# Editing a minibinder against a DUF4298 domain-containing protein

A phenylalanine sits among the acidic side chains of a helix in this target, a DUF4298 domain-containing protein from Chloroflexota. Its ring belongs to the helical surface that a 93-residue minibinder was designed to cover.

Target sequence: MLKVQIKEEYADILDPLQESVDEALHRYALEKVQTRILELEQRAQDWEERYGCSYDLFAYRTATDEEYVKQLDASAATQQWEGDLISWEFDTEALREWRRHLQKLLIK

Starting binder: VNLQDAEPDLFYAAVGQVQNFLSTQKVDEKHEIEFPPVRLAIFRALLNKFKEFIKGLDSDITEEELEKKFDEFVKDFLKYADEEVEKFKKEIN

Predicted starting complex, target first:
């Protein structure tokens, strides 16, 4: 259990206090999680537009297809694909994590 | 500082600096073509070490302290990356 200090002026307004704080935090957390998911979904879409495929396919092809990698290395637009791969992985993991947060908020 | 909001921008900045460092490292023309596992391993180490860097920060860190600690993190990581590249260069001799 986490403990936080609340300004006394809020206690006079929020009655019953515990339930009121819990509802406000749930609403704020839900809004924050939804906003973050939308941002991460936009980043995923930007990656898919850049490389023309899903992350899973991109990771597979870059690991197994030497001709694909040669094509990536040959273009100024894609020659930094190794950094993009790890950045895209970072975004993919973050999206999965935030979607788990959403599930927890909706279930209780 | 809100670390959750800052984290992606910091990671992208770190990736950019590692990409720039690696672009200055020439093993030879043929090894750059053959899926150099050292470079990918360095990027994977960056992801793992960055996660630990973020976990180690105080939740109330100031923007100024965050910038300073981030610069130190990147400097330390680039030193690690340089050592890994030099190990690889010795192994191919």
């Amino acid at each position: 259990m986490l403990k936080v200090q609340i300004k006394e002026e809020y206690a006079d307004i929020l009655d019953p206090l515990q339930e009121s704080v819990d509802e406000a935090l749930h609403r704020y957390a839900l809004e924050k999680v939804q906003t973050r998911i939308l941002e991460l979904e936009q980043r995923a879409q930007d990656w898919e537009e850049r490389y023309g495929c899903s992350y899973d396919l991109f990771a597979y092809r870059t690991a197994t297809d030497e001709e694909y990698v040669k094509q990536l290395d040959a273009s100024a637009a894609t020659q930094q694909w190794e950094g993009d791969l790890i950045s895209w992985e970072f975004d993919t993991e973050a999206l999965r994590e935030w979607r788990r947060h959403l599930q927890k908020l909706l279930i209780k | 500082v809100n670390l959750q909001d800052a984290e992606p921008d910091l990671f992208y900045a770190a990736v950019g600096q590692v990409q720039n460092f690696l672009s200055t490292q020439k093993v030879d023309e043929k090894h750059e073509i053959e899926f150099p596992p050292v470079r990918l391993a360095i990027f994977r180490a960056l992801l793992n070490k960055f996660k630990e860097f973020i976990k180690g920060l105080d939740s109330d860190i100031t923007e100024e302290e965050l910038e300073k600690k981030f610069d130190e993190f990147v400097k330390d990581f680039l030193k690690y990356a340089d050592e890994e590249v030099e190990k690889f260069k010795k192994e191919i001799n």

All structures and binding effects described here were computed, and none was measured.

In the starting model, the binder's first helix ran from the target's K32 and R36, past that phenylalanine, F90, to Q80. Its second helix lay along the target's E82, I86, E89 and E93. Every edit below was made to the binder.

## Round 1: V15L

The binder's V15, in the first helix, rested against the target's G83 and I86. Lengthening it to leucine brought a large predicted loss, and the variant could not be placed reliably. Glycine lets a neighboring helix approach closely, so the space probably could not hold a longer side chain. The starting design remained the running best.

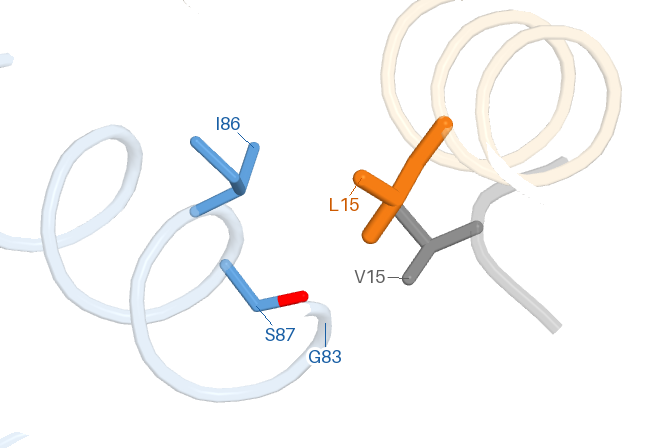
V15L near the target's G83, I86 and S87, with the old side chain gray, the new one orange and target residues blue. In every panel, a dashed line is a polar contact in that particular model; the discussion ignores those that don't recur across predictions.

## Round 2: Q19Y and L47R

Q19, in the first helix, touched the target's Q80, while L47, in the second, lay against I86, E89 and F90. With tyrosine and arginine in their places, predicted binding was far weaker and no dependable arrangement emerged. A charge on the greasy I86–F90 patch may have been costly, but so may the tyrosine's bulk. Both edits were dropped.

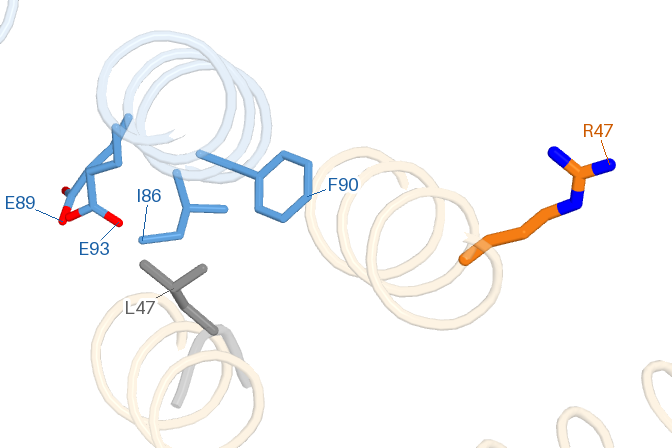
L47R beside the target's I86, E89, F90 and E93, with the variant overlaid on the earlier pose.

## Round 3: I33K

I33, in the second helix, had no lasting contact with the target. The lysine variant was a better predicted binder and became the running best. K33 made no consistent contact either, although the binder's L40 now reached the target's W81. Lysine suits an exposed position near an acidic surface, but the contacts did not clearly explain the gain.

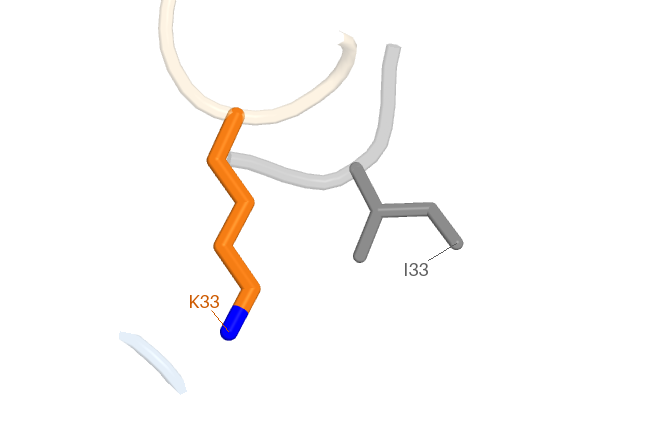
I33K, with the old binder overlaid on the new pose and no target residue close enough to draw.

## Round 4: E7K

E7, in the first helix, leaned on the target's F90. Reversing its charge made predicted binding much weaker, and the edit was discarded. K7 held no contact and the binder shifted, its Q4 leaving the target's K32 and W98 for F90 and D91. Repulsion from the target's basic K32 and R36 was a plausible cause.

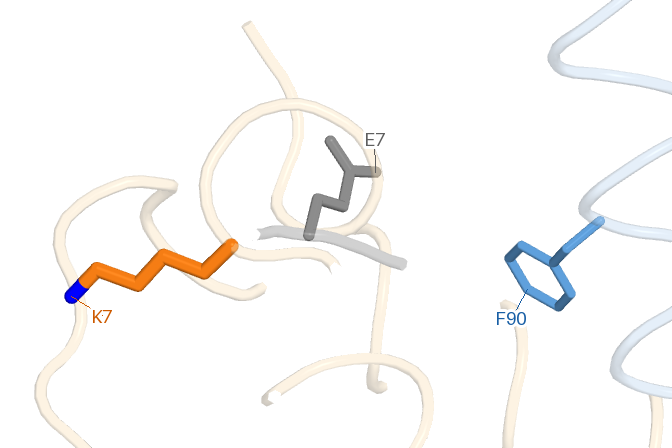
E7K next to the target's F90.

## Round 5: Y12K

The first helix's Y12 lay on the target's S87 and D91 and hydrogen-bonded to the latter. Lysine there gave a far poorer predicted binder, with no trustworthy placement, so tyrosine stayed. Although lysine could in principle pair with D91, it lacks a broad ring and may have been repelled by the target's nearby R43.

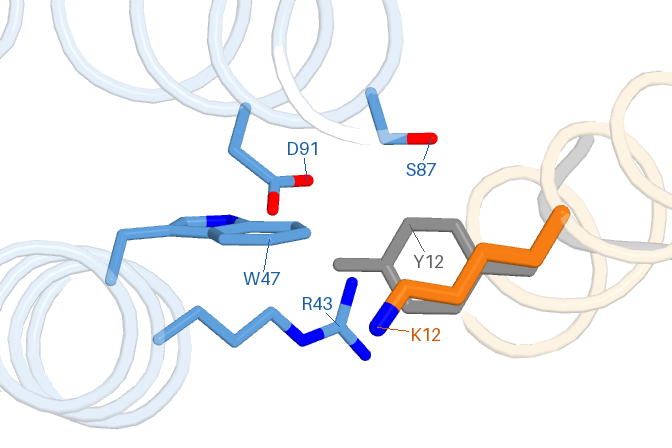
Y12K among the target's R43, W47, S87 and D91, with the variant overlaid on the earlier pose.

## Round 6: F11Y

F11, in the first helix, nestled against the target's I86, S87 and F90. Tyrosine, which adds only a hydroxyl, caused a large predicted loss and left the binder's position uncertain. The enclosed, largely nonpolar site probably accommodated that hydroxyl badly. The running best kept F11.

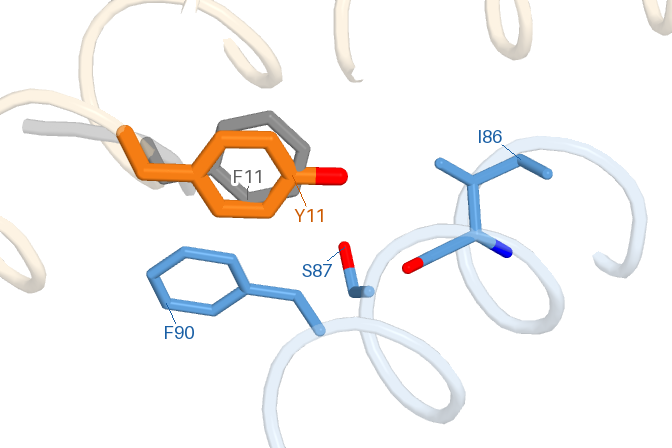
F11Y against the target's I86, S87 and F90.

## Round 7: P36R and L40I

In the second helix, P36 only grazed the target's E82, and L40 touched W81 and E82. With arginine and isoleucine substituted, predicted binding was stronger, and both edits entered the running best.

The binder's new R36 formed salt bridges with the target's D73 and E82 and lay against W81. I40 touched only E82, and the binder's R39 stopped packing on that glutamate. Arginine suits an acidic patch beside an aromatic ring, and removing proline may have helped the helix, but the two edits' contributions could not be separated.

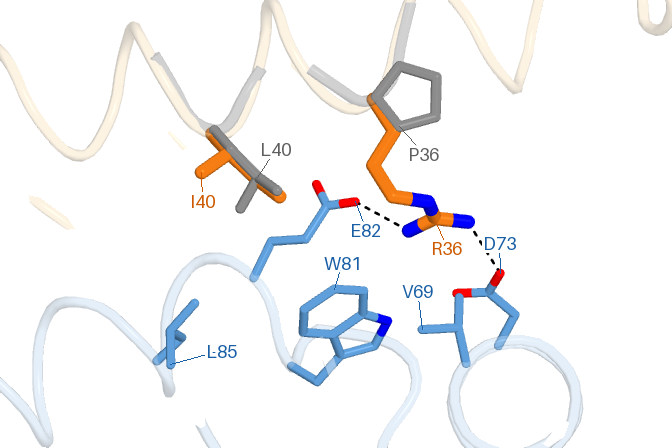
P36R and L40I near the target's V69, D73, W81, E82 and L85.

## Round 8: I40N and R44N

I40 touched the target's E82, and R44, a turn farther along, formed a salt bridge with E89. Changing both to asparagine left predicted binding about the same, and the running best stood. N40 lost contact, N44 merely brushed I86 and E89, and the binder's R36 lost its bridge to E82. These interactions, probably exposed to water, appeared to contribute little.

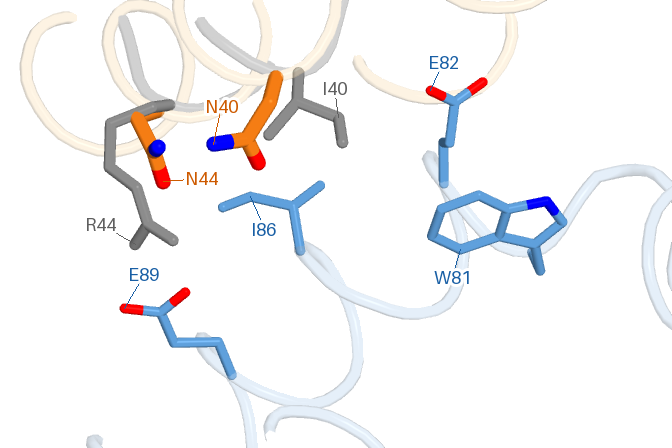
R44N and I40N facing the target's W81, E82, I86 and E89.

## Round 9: F11Y

Tyrosine was tried again at position 11, where the current design's phenylalanine touched the target's I86 and F90. The variant was expected to be a much weaker binder and was set aside. Y11 packed against and hydrogen-bonded to the target's S87 but left I86 and F90, while the binder's Q4 and E7 also lost contacts. The hydroxyl seemed to find a partner at the expense of hydrophobic packing.

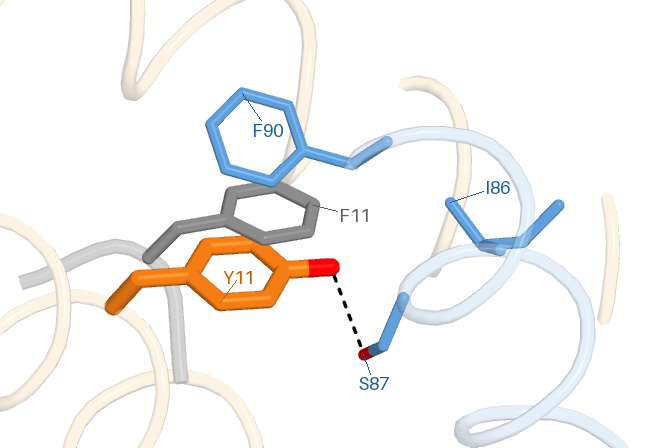
F11Y in the updated design, beside the target's I86, S87 and F90.

## Round 10: V15N

V15, still against the target's G83 and I86, was changed to asparagine. The result was a predicted loss, and valine was retained. N15 hydrogen-bonded to S87 and the backbone of G83 but gave up valine's packing. Those bonds probably did not repay the cost of burying an amide. Together with V15L, this suggested a site suited to something small and nonpolar.

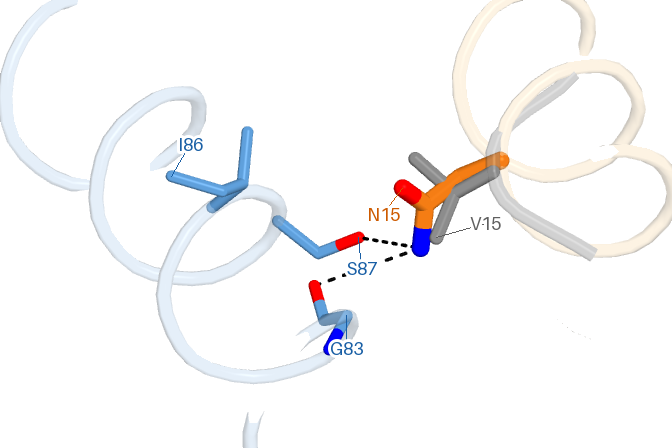
V15N beside the target's G83, I86 and S87.

## Round 11: R39A and R44W

The second helix's R39 and R44 formed salt bridges with the target's E82 and E89, respectively. Substituting alanine and tryptophan produced neither a clear predicted gain nor a loss, and the pair was not adopted. A39 scarcely reached E82, while W44 lay on I86 and E89, and the binder's L47 lost touch with E89. The bridges looked dispensable, though the new ring may have offset their removal.

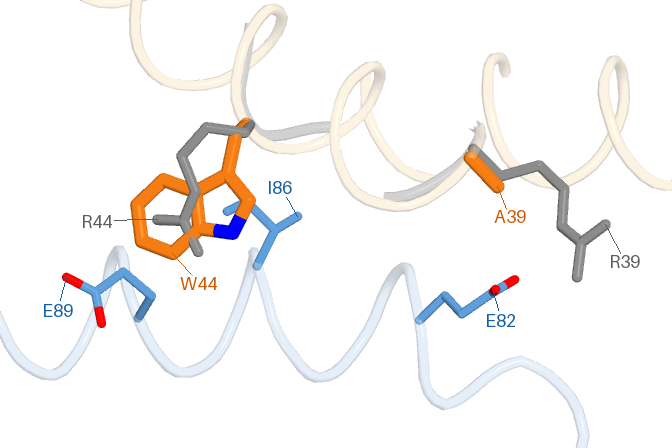
R44W and R39A near the target's E82, I86 and E89.

## Round 12: F11L

Leucine replaced F11, the ring resting on the target's I86 and F90. Predicted binding hardly changed, so the running best stayed. L11 kept only F90, and its neighbors adjusted: the binder's Y12 traded the target's S87 and D91 for W47, and its D9 paired with the target's R43. Nonpolar character apparently mattered more here than aromaticity.

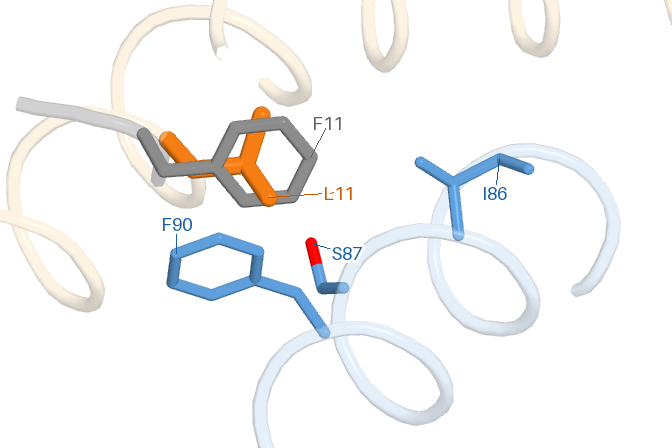
F11L against the target's I86, S87 and F90.

## Round 13: R36Q

The binder's R36 bridged to the target's D73 and E82 and lay on W81. Glutamine gave a comparable predicted binder and was not carried forward. Q36 kept the W81 contact without either bridge, while the binder's R39 and I40 regained packing on E82 and W81, respectively. The gain in round 7 therefore probably did not depend on arginine's charge.

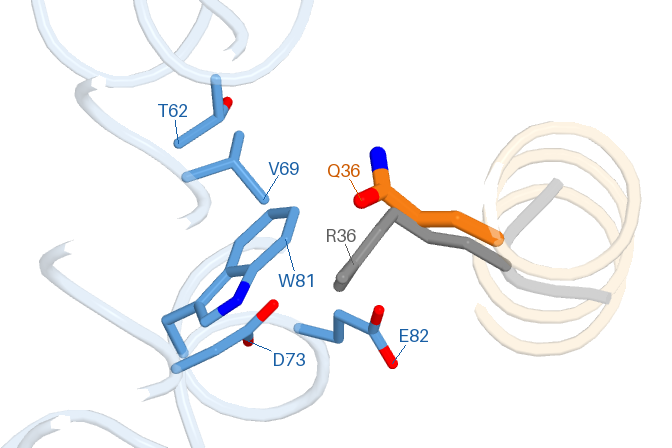
R36Q near the target's T62, V69, D73, W81 and E82.

## Round 14: I40F

The binder's I40, touching the target's E82, was enlarged to phenylalanine. Predicted binding stayed level, and isoleucine was kept. F40 reached both W81 and E82, and the binder's D9 paired with the target's R43. Given its tolerance of both asparagine and phenylalanine, position 40 seemed to lie on a forgiving edge.

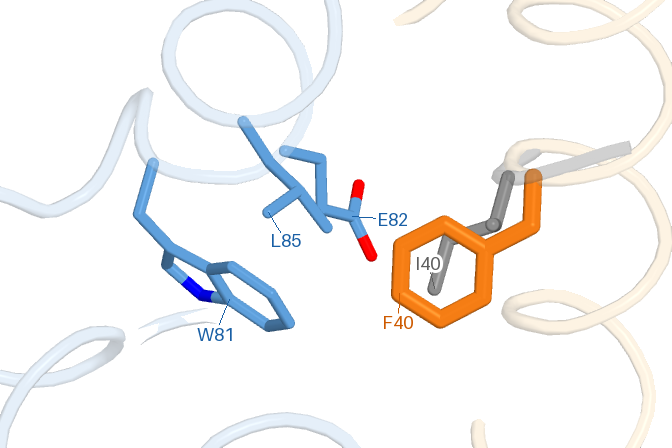
I40F beside the target's W81, E82 and L85.

## Round 15: F11H

Histidine was next to replace F11 against the target's I86 and F90. This variant was a poorer predicted binder and was not kept. H11 preserved both contacts, but the binder's Y12 lost its hydrogen bond to D91 and P8 left the target's R43. Since leucine had also disturbed Y12 without penalty, the likelier cause was a polar ring in a hydrophobic site.

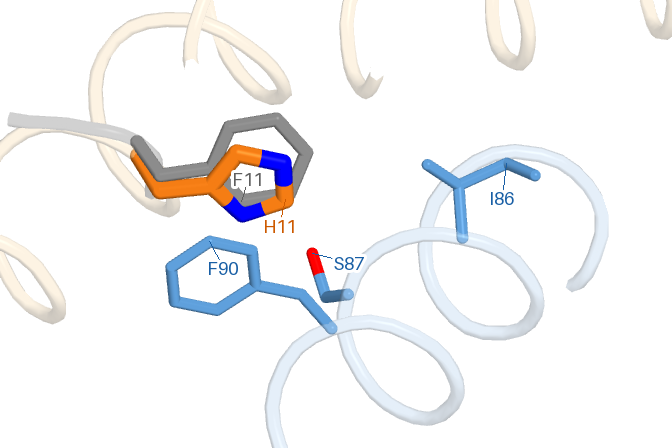
F11H against the target's I86, S87 and F90.

## Round 16: P8Q

P8, in the first helix, touched only the target's R43. Glutamine brought a predicted gain and joined the running best. Q8 hydrogen-bonded to the target's R36 and packed against its L40, R43 and F90. Nearby, the binder's E7 and D9 formed salt bridges with the target's R36 and R43, respectively, and Y12 reached W47. The longer side chain probably filled unused space, and removing proline may have let the helix settle.

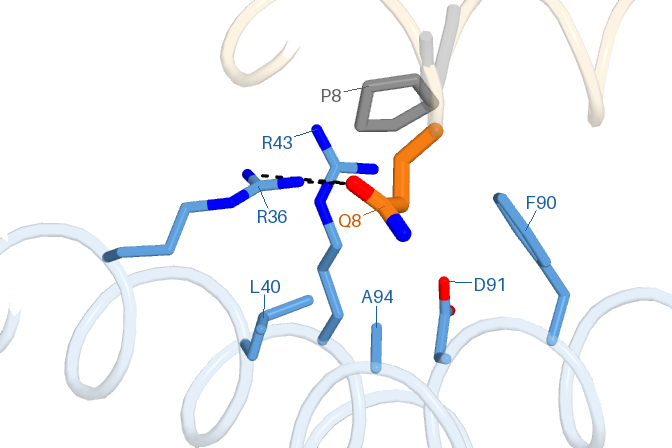
P8Q among the target's R36, L40, R43, F90, D91 and A94.

## The resulting design

The best design overall carried P8Q, I33K, P36R and L40I. It had a confidently modelled interface and was expected to be a much stronger binder than the start.

Final binder: VNLQDAEQDLFYAAVGQVQNFLSTQKVDEKHEKEFRPVRIAIFRALLNKFKEFIKGLDSDITEEELEKKFDEFVKDFLKYADEEVEKFKKEIN

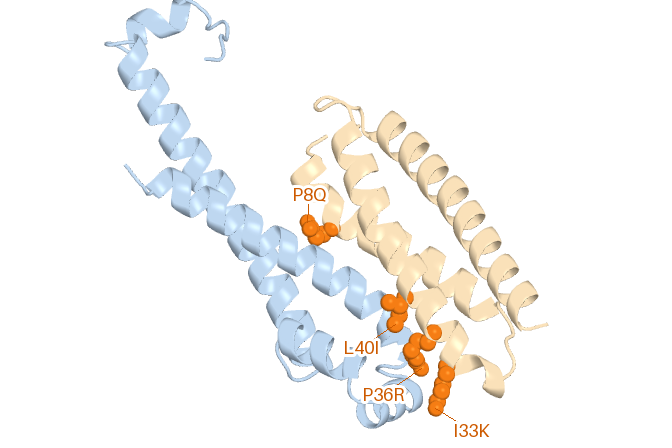
The whole final complex, with the target pale blue, the binder pale orange and side chains that differ from the start as orange spheres.

## What this target wants

The predictions favored a close nonpolar fit over the target's G83, I86 and F90. Binder position 11 suited phenylalanine or leucine, and position 15 a compact valine. The binder's F43, L47 and F50 completed this cover, though none was tested alone.

Beside that core, the models favored glutamate at binder position 7 and glutamine at 8, toward the target's R36 and R43, and tyrosine at 12, over S87 and D91. Lysine was preferred to isoleucine at 33, for unclear reasons. Positions 36, 39, 40 and 44 tolerated varied side chains, and their salt bridges, where present, seemed optional.

The predictions argued against polar rings at 11, extra length or polarity at 15, lysine at 7 or 12, and the pairing of Y19 with R47. New hydrogen bonds did not appear to compensate for lost packing in the core.